Scientist: What surface of the target does this binder cover?

Colleague: A largely hydrophobic patch of helix, strand and loop, bordered by lysines, on ATP synthase subunit delta from the Microgenomates group. No binder here has been made or tested; structures and binding effects alike are predictions.

Scientist: The target sequence, possibly a single domain, is: MDENKVAPTIIGVVSSVETNEEQRRKIKDKALQIFDLKSADFRFSVDKTLIGGFVLLYKSMVLDLSIKRKLSEMV

The starting 79-residue minibinder is: SKRMEAIFRENKGAFKEIYDEWKGHPRPQIDLVIISLQIQLEKMDPNSRRYTIFENALAVMQALAGDPEAKAFVERMLN

The predicted pose of the binder on its target:
């Protein structure tokens, strides 16, 4: 199969809790907007040490979309 | 609610820092934080202090996203 020799675009999404299909669809839509992409292969993972927000991984970029530092100060 | 206001006042400085930091962020990034907070709130005990802290954080982010009710609340609490 030779239709595409370019590696697929991969976006990693790290959350603090498991996500369901509808939640993932919403997350994917926003991530595509952030990186100005039409499509991507998404890899979801859980890191229970995160508090509030997501971490997005795209190419060599780590985009920390969390408010965890401020929330942890209140707890 | 009265409980939201009390906890907001206890932590006003921290909520103001979140508001000020995120005010300049692109809208889709703010939207992802909102989605994350909503997901976490679904899994929390609504009677807990932590739940109300997250409710206030959600209101801050929703105000930045232009929600009129959240804006009215957050602007009042920050003044």

Each binder mutant builds on the best design so far, the reference. With leucine in place of Asn11 and glutamine in place of Arg50, does it bind less or more avidly?

Colleague: Less avidly, by prediction. Leu11 touches target Met74 as asparagine does, and Gln50 settles against target Val75, which arginine only grazes. These contacts don't explain the loss.

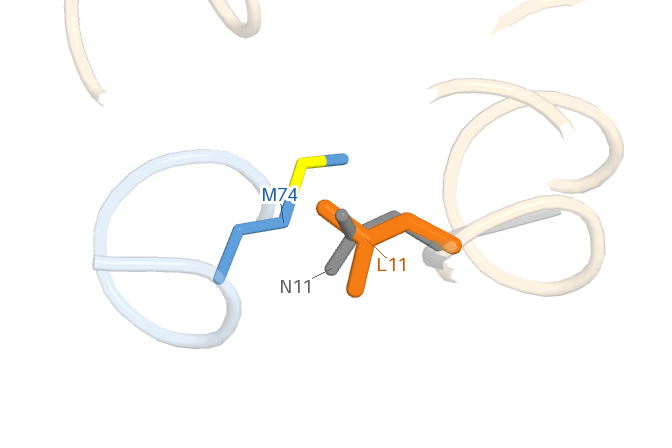
Leucine in place of Asn11 beside target Met74, with the old side chain gray, the new one orange and target residues blue. In every panel, a dashed line is a polar contact in that particular model; some don't hold up in repeat predictions, and the text doesn't count them.

Scientist: I only have budget for improvements. Does tyrosine in place of Ile18, with glutamate in place of Gln29, qualify?

Colleague: It qualifies; predicted binding goes up, and this becomes the reference. Position 18 trades target Ile67 and Lys70 for Leu71. Glu29 keeps target Ile34 and Leu65 and adds Leu63. Binder Gln40 gains a hydrogen bond to the target backbone, while binder Ser36 loses one.

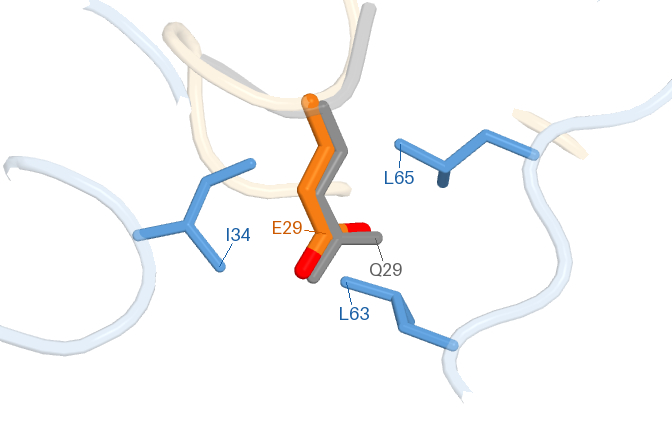
Glutamate in place of Gln29, with target Ile34, Leu63 and Leu65.

Scientist: Does tryptophan in place of Phe15 make the association less stable?

Colleague: No, modelled stability is about the same. The larger ring keeps target Met74 and reaches Leu71, so there seems to be room for it but little reward. Phe15 stays.

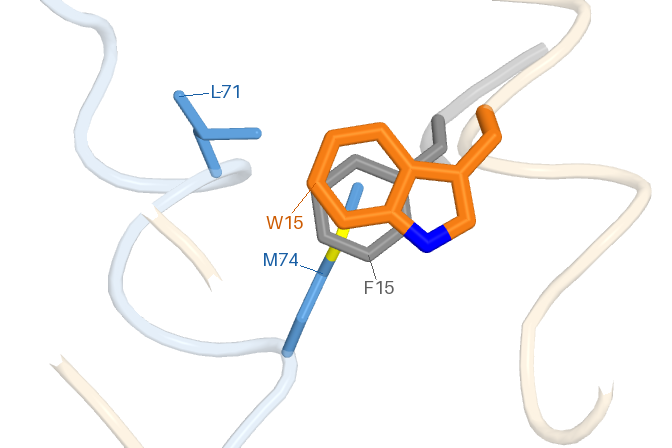
Tryptophan in place of Phe15, with target Leu71 and Met74.

Scientist: With isoleucine back in place of Tyr18, is binding less or more avid?

Colleague: About equally avid in the model, so Tyr18 stays. Isoleucine returns to target Ile67 and Lys70, leaving Leu71. This mutant differs from the start only by Glu29, which suggests that glutamate carries the earlier gain.

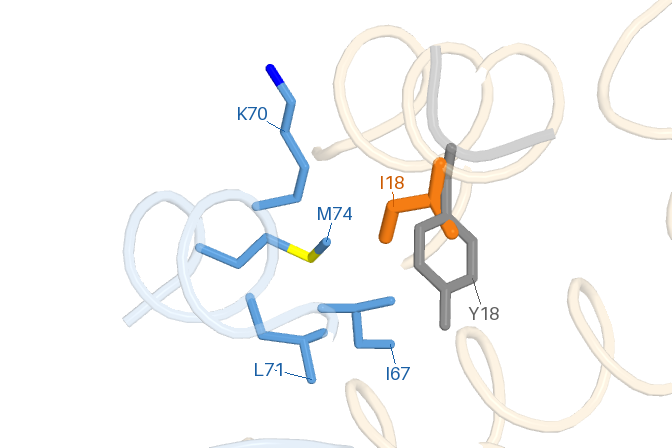
Isoleucine in place of Tyr18, with target Ile67, Lys70, Leu71 and Met74.

Scientist: Does tyrosine in place of Asp31, with glutamate in place of Ala57, merit my budget?

Colleague: It doesn't; predicted binding falls sharply. Tyr31 still lies against target Lys30 but cannot form aspartate's salt bridge. Glu57 puts a charge against hydrophobic target Leu71. Either could be costly.

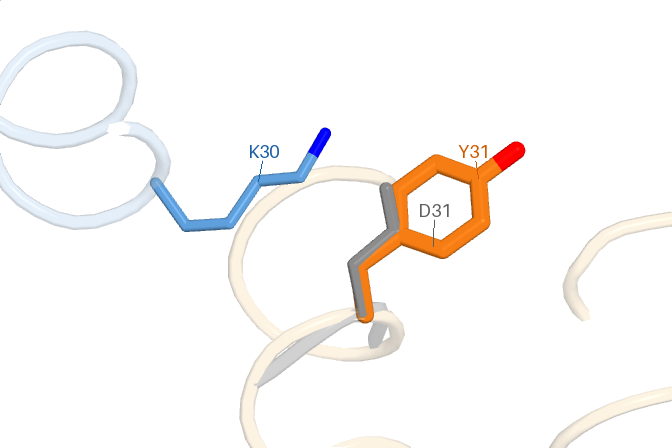
Tyrosine in place of Asp31, with target Lys30.

Scientist: Do tyrosine in place of Val33 and valine in place of Ile39 destabilize the complex?

Colleague: Yes, it is predicted to be less stable. Tyr33 spreads over target Leu65, Ser66 and Ile67, and Val39 adds target Phe54 to Gln23. However, binder Glu29 loses target Leu65, and binder Gln40 loses its bond to the target backbone. The new contacts may come at their neighbours' expense.

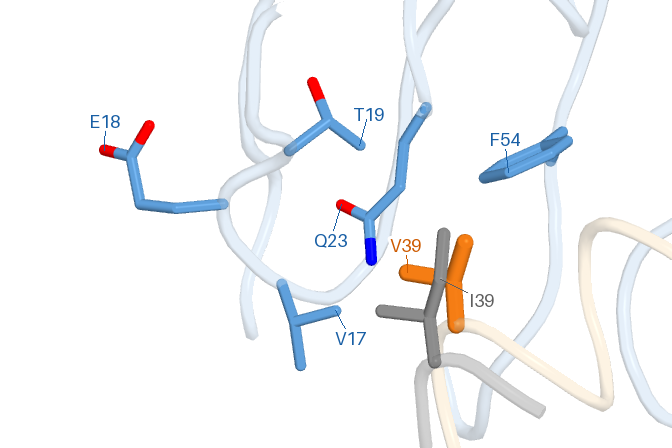
Valine in place of Ile39, with target Val17, Gln23 and Phe54.

Scientist: Does leucine in place of Ala57 give less or more avid binding?

Colleague: More avid, by prediction, and Leu57 joins the reference. This third-helix position shifts from target Leu71 to Ile67, plausibly filling hydrophobic space that alanine cannot reach. Binder Ser36 and Lys43 also gain hydrogen bonds to the backbones of target Gly53 and Glu18, respectively.

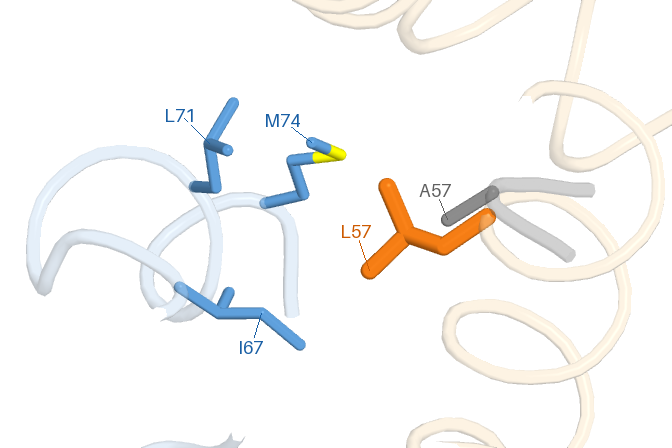
Leucine in place of Ala57, with target Ile67, Leu71 and Met74.

Scientist: Would methionine in place of Phe8, plus glutamate in place of Gln38, qualify as an improvement?

Colleague: It wouldn't; computed binding is flat. Neither position touches the target consistently, before or after, which may be why they matter little.

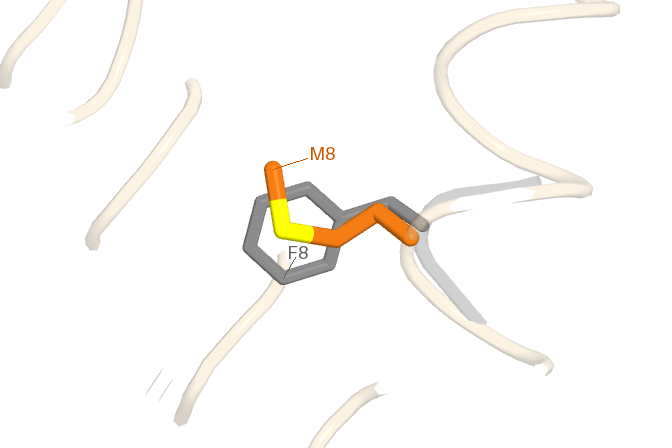
Methionine in place of Phe8, with no target residue close enough to draw.

Scientist: Is the association less stable with proline in place of Ala14 and leucine in place of Gln40?

Colleague: No, it is predicted to be more stable, and both mutations carry forward. Pro14 keeps target Met74. Leu40 stays on target Val17 but gives up hydrogen bonds to target Ser16 and the Ile51 backbone, so nonpolar contact may suffice there. Binder Asn11 and Arg49 gain bonds to the backbone of target Val75. Neither mutation can be credited alone.

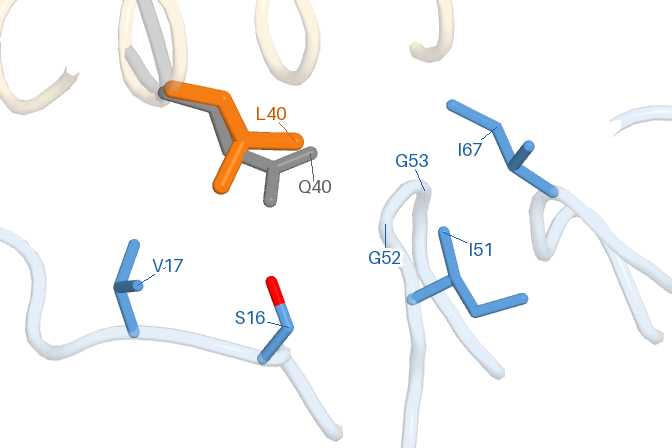
Leucine in place of Gln40, with target Ser16, Val17 and Ile51.

Scientist: Take isoleucine in place of Glu21 and alanine in place of Leu40. Does that bind less or more avidly?

Colleague: Far less avidly, the model says. Position 21 loses its salt bridge with target Lys70, and alanine seems too short to reach target Val17. A charge pair and a hydrophobic contact vanish together, so their shares are unclear.

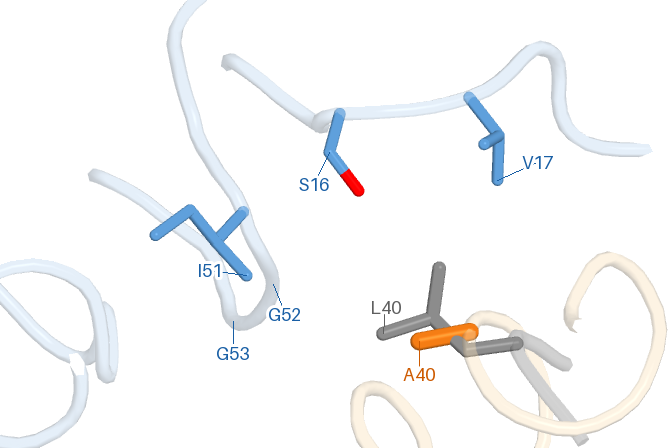
Alanine in place of Leu40, with target Ser16, Val17 and Ile51.

Scientist: Should I spend on glutamate in place of Leu32 with proline in place of Ser36?

Colleague: No; predicted binding drops steeply, and the mutant cannot be placed reliably on the target. In the reference, Leu32 nestles among target Ile27, Lys30, Ile34, Phe54, Leu56 and Leu65, while Ser36 bonds to the backbone of target Gly53. Burying a charge and putting proline inside the second helix could each be damaging.

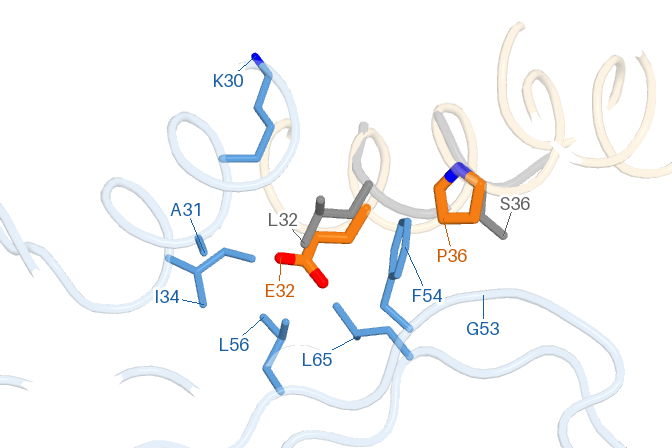
Glutamate in place of Leu32 and proline in place of Ser36, overlaid on the reference pose near target Ile34, Gly53, Phe54 and Leu56.

Scientist: Does lysine in place of Leu37, with methionine in place of Ile39, lower stability?

Colleague: Yes, modelled stability is much lower. Lys37 hardly reaches target Ile67, where leucine rests, and its charge probably suits that surface poorly. Met39 adds target Val17 and Phe54, but binder Leu40 loses Val17 and binder Ser36 loses its hydrogen bond.

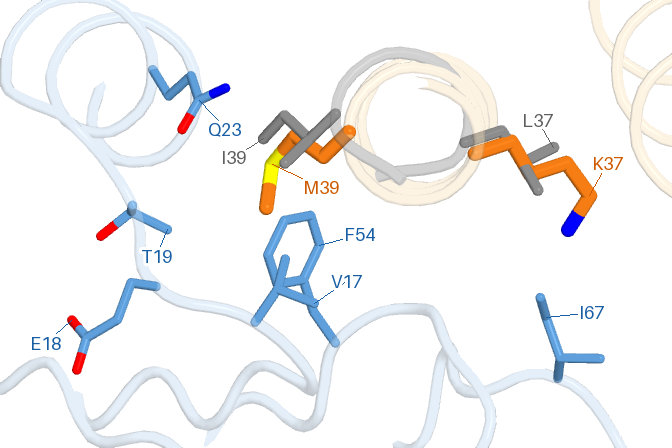
Lysine in place of Leu37 and methionine in place of Ile39, with target Val17, Gln23, Phe54 and Ile67.

Scientist: And tyrosine in place of Leu37: less avid or more?

Colleague: About equally avid, by prediction, so Leu37 stays. The ring maintains contact with target Ile67, suggesting that either an aromatic or an aliphatic surface can serve here.

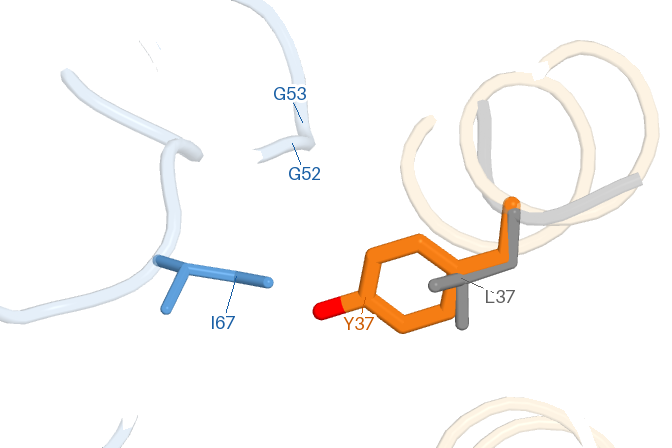
Tyrosine in place of Leu37, with target Gly52, Gly53 and Ile67.

Scientist: Does arginine in place of both Phe15 and Glu21 make the budget?

Colleague: It doesn't; expected binding goes far down. Position 15 lets go of target Met74, as does binder Asn11. Arg21 replaces the salt bridge to target Lys70 with a like charge, possibly repelling it, and only brushes target Asp64 and Ser66.

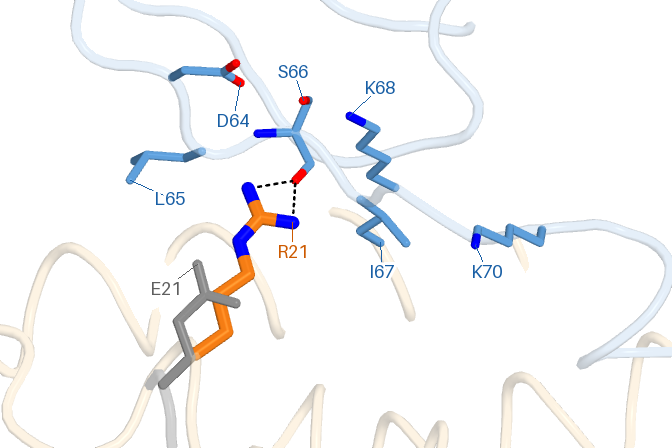
Arginine in place of Glu21, with target Asp64, Ser66 and Lys70.

Scientist: Does glutamine in place of the binder's Phe54 make the association less stable?

Colleague: Yes, computed stability falls. Phenylalanine leans on target Leu71, whereas glutamine merely skims target Ile67. This single mutation points to a need for hydrophobic bulk here on the third helix.

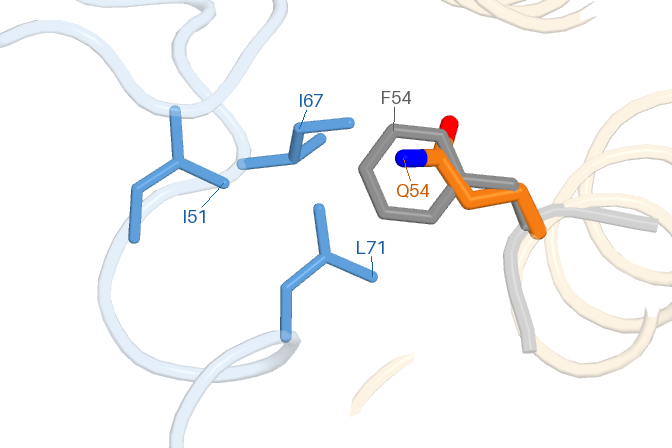
Glutamine in place of binder Phe54, with target Ile51, Ile67 and Leu71.

Scientist: With leucine in place of both Glu29 and Ile39, is binding less or more avid?

Colleague: Much less avid in the prediction. Leu29 keeps target Ile34 and Leu65 but loses Leu63. Leu39 picks up target Val17 as binder Leu40 loses it, hinting at competition between neighbours. Extra hydrophobicity alone is apparently not enough.

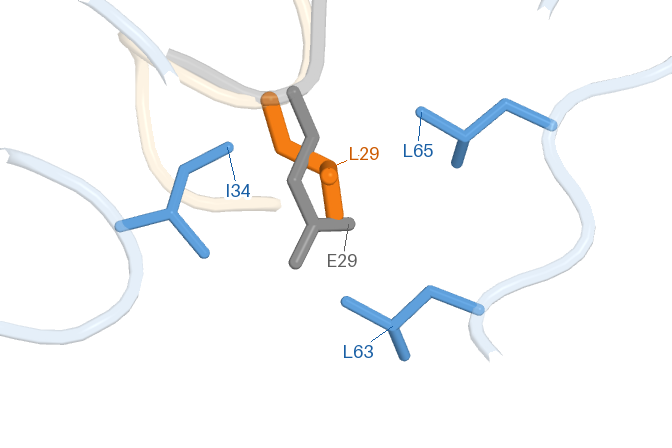
Leucine in place of Glu29, with target Ile34, Leu63 and Leu65.

Scientist: Does alanine in place of Ile39 qualify for funding?

Colleague: It doesn't; predicted binding goes down. Isoleucine sits against target Gln23, which alanine scarcely reaches. Size may not be everything, since valine, methionine and leucine here also appear in losing mutants, though always alongside another mutation.

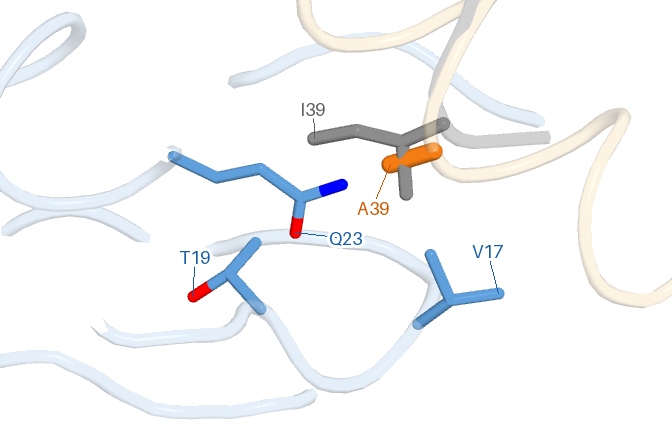
Alanine in place of Ile39, with target Val17, Thr19 and Gln23.

Scientist: Do glutamate in place of Pro14 and valine in place of Tyr18 destabilize the association?

Colleague: Yes, greatly, in the model. Glu14 still touches target Met74, while Val18 loses tyrosine's faint contact with target Ile67 and Lys70. Binder Asn11 and Arg49 both lose their bonds to target Val75, so the hold on the target's tail may loosen.

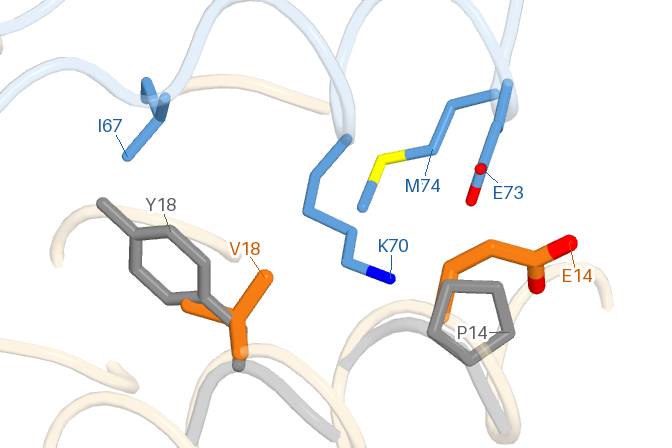
Glutamate in place of Pro14 and valine in place of Tyr18, with target Ile67, Lys70, Glu73 and Met74.

Scientist: Which design comes out best overall?

Colleague: The one carrying Pro14, Tyr18, Glu29, Leu40 and Leu57. It is predicted to bind far better than the start, with a confidently modelled interface. Its sequence is: SKRMEAIFRENKGPFKEYYDEWKGHPRPEIDLVIISLQILLEKMDPNSRRYTIFENLLAVMQALAGDPEAKAFVERMLN

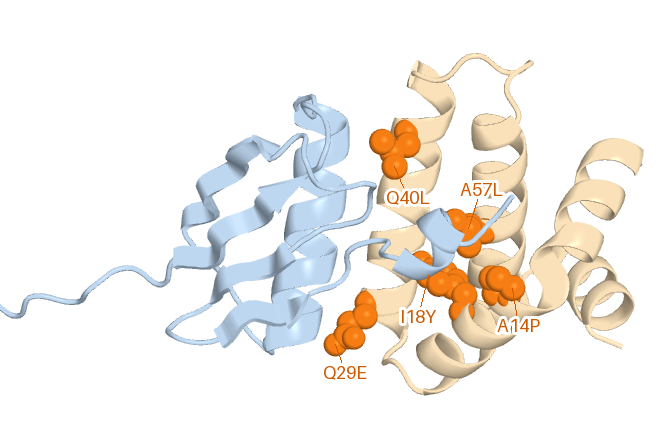
The final complex, with the target pale blue, the binder pale orange and side chains that differ from the start as orange spheres.

Scientist: So what does this target want from a binder?

Colleague: The predictions favor a hydrophobic face on the binder's second helix: Leu32 in the pocket around target Phe54 and Leu56, leucine or tyrosine at 37 against target Ile67, Ile39 against target Gln23, and Leu40 against target Val17. Among these, the small binder Ser36 bonds to the target backbone.

On the flanking helices, they favor an aromatic at 15 and proline at 14 beside target Met74, though proline's gain comes paired with Leu40. Binder Phe54 and Leu57 cover target Leu71 and Ile67. Acidic residues suit the rim, with binder Glu21 and Asp31 pairing with target Lys70 and Lys30, and binder Glu29 reaching target Leu63.

They argue against charges on the hydrophobic face, proline at 36, alanine at 39 or 40, and removing either salt bridge, although most of those warnings rest on paired mutations. Added bulk is favored where it seems to fill space without disturbing neighbouring contacts.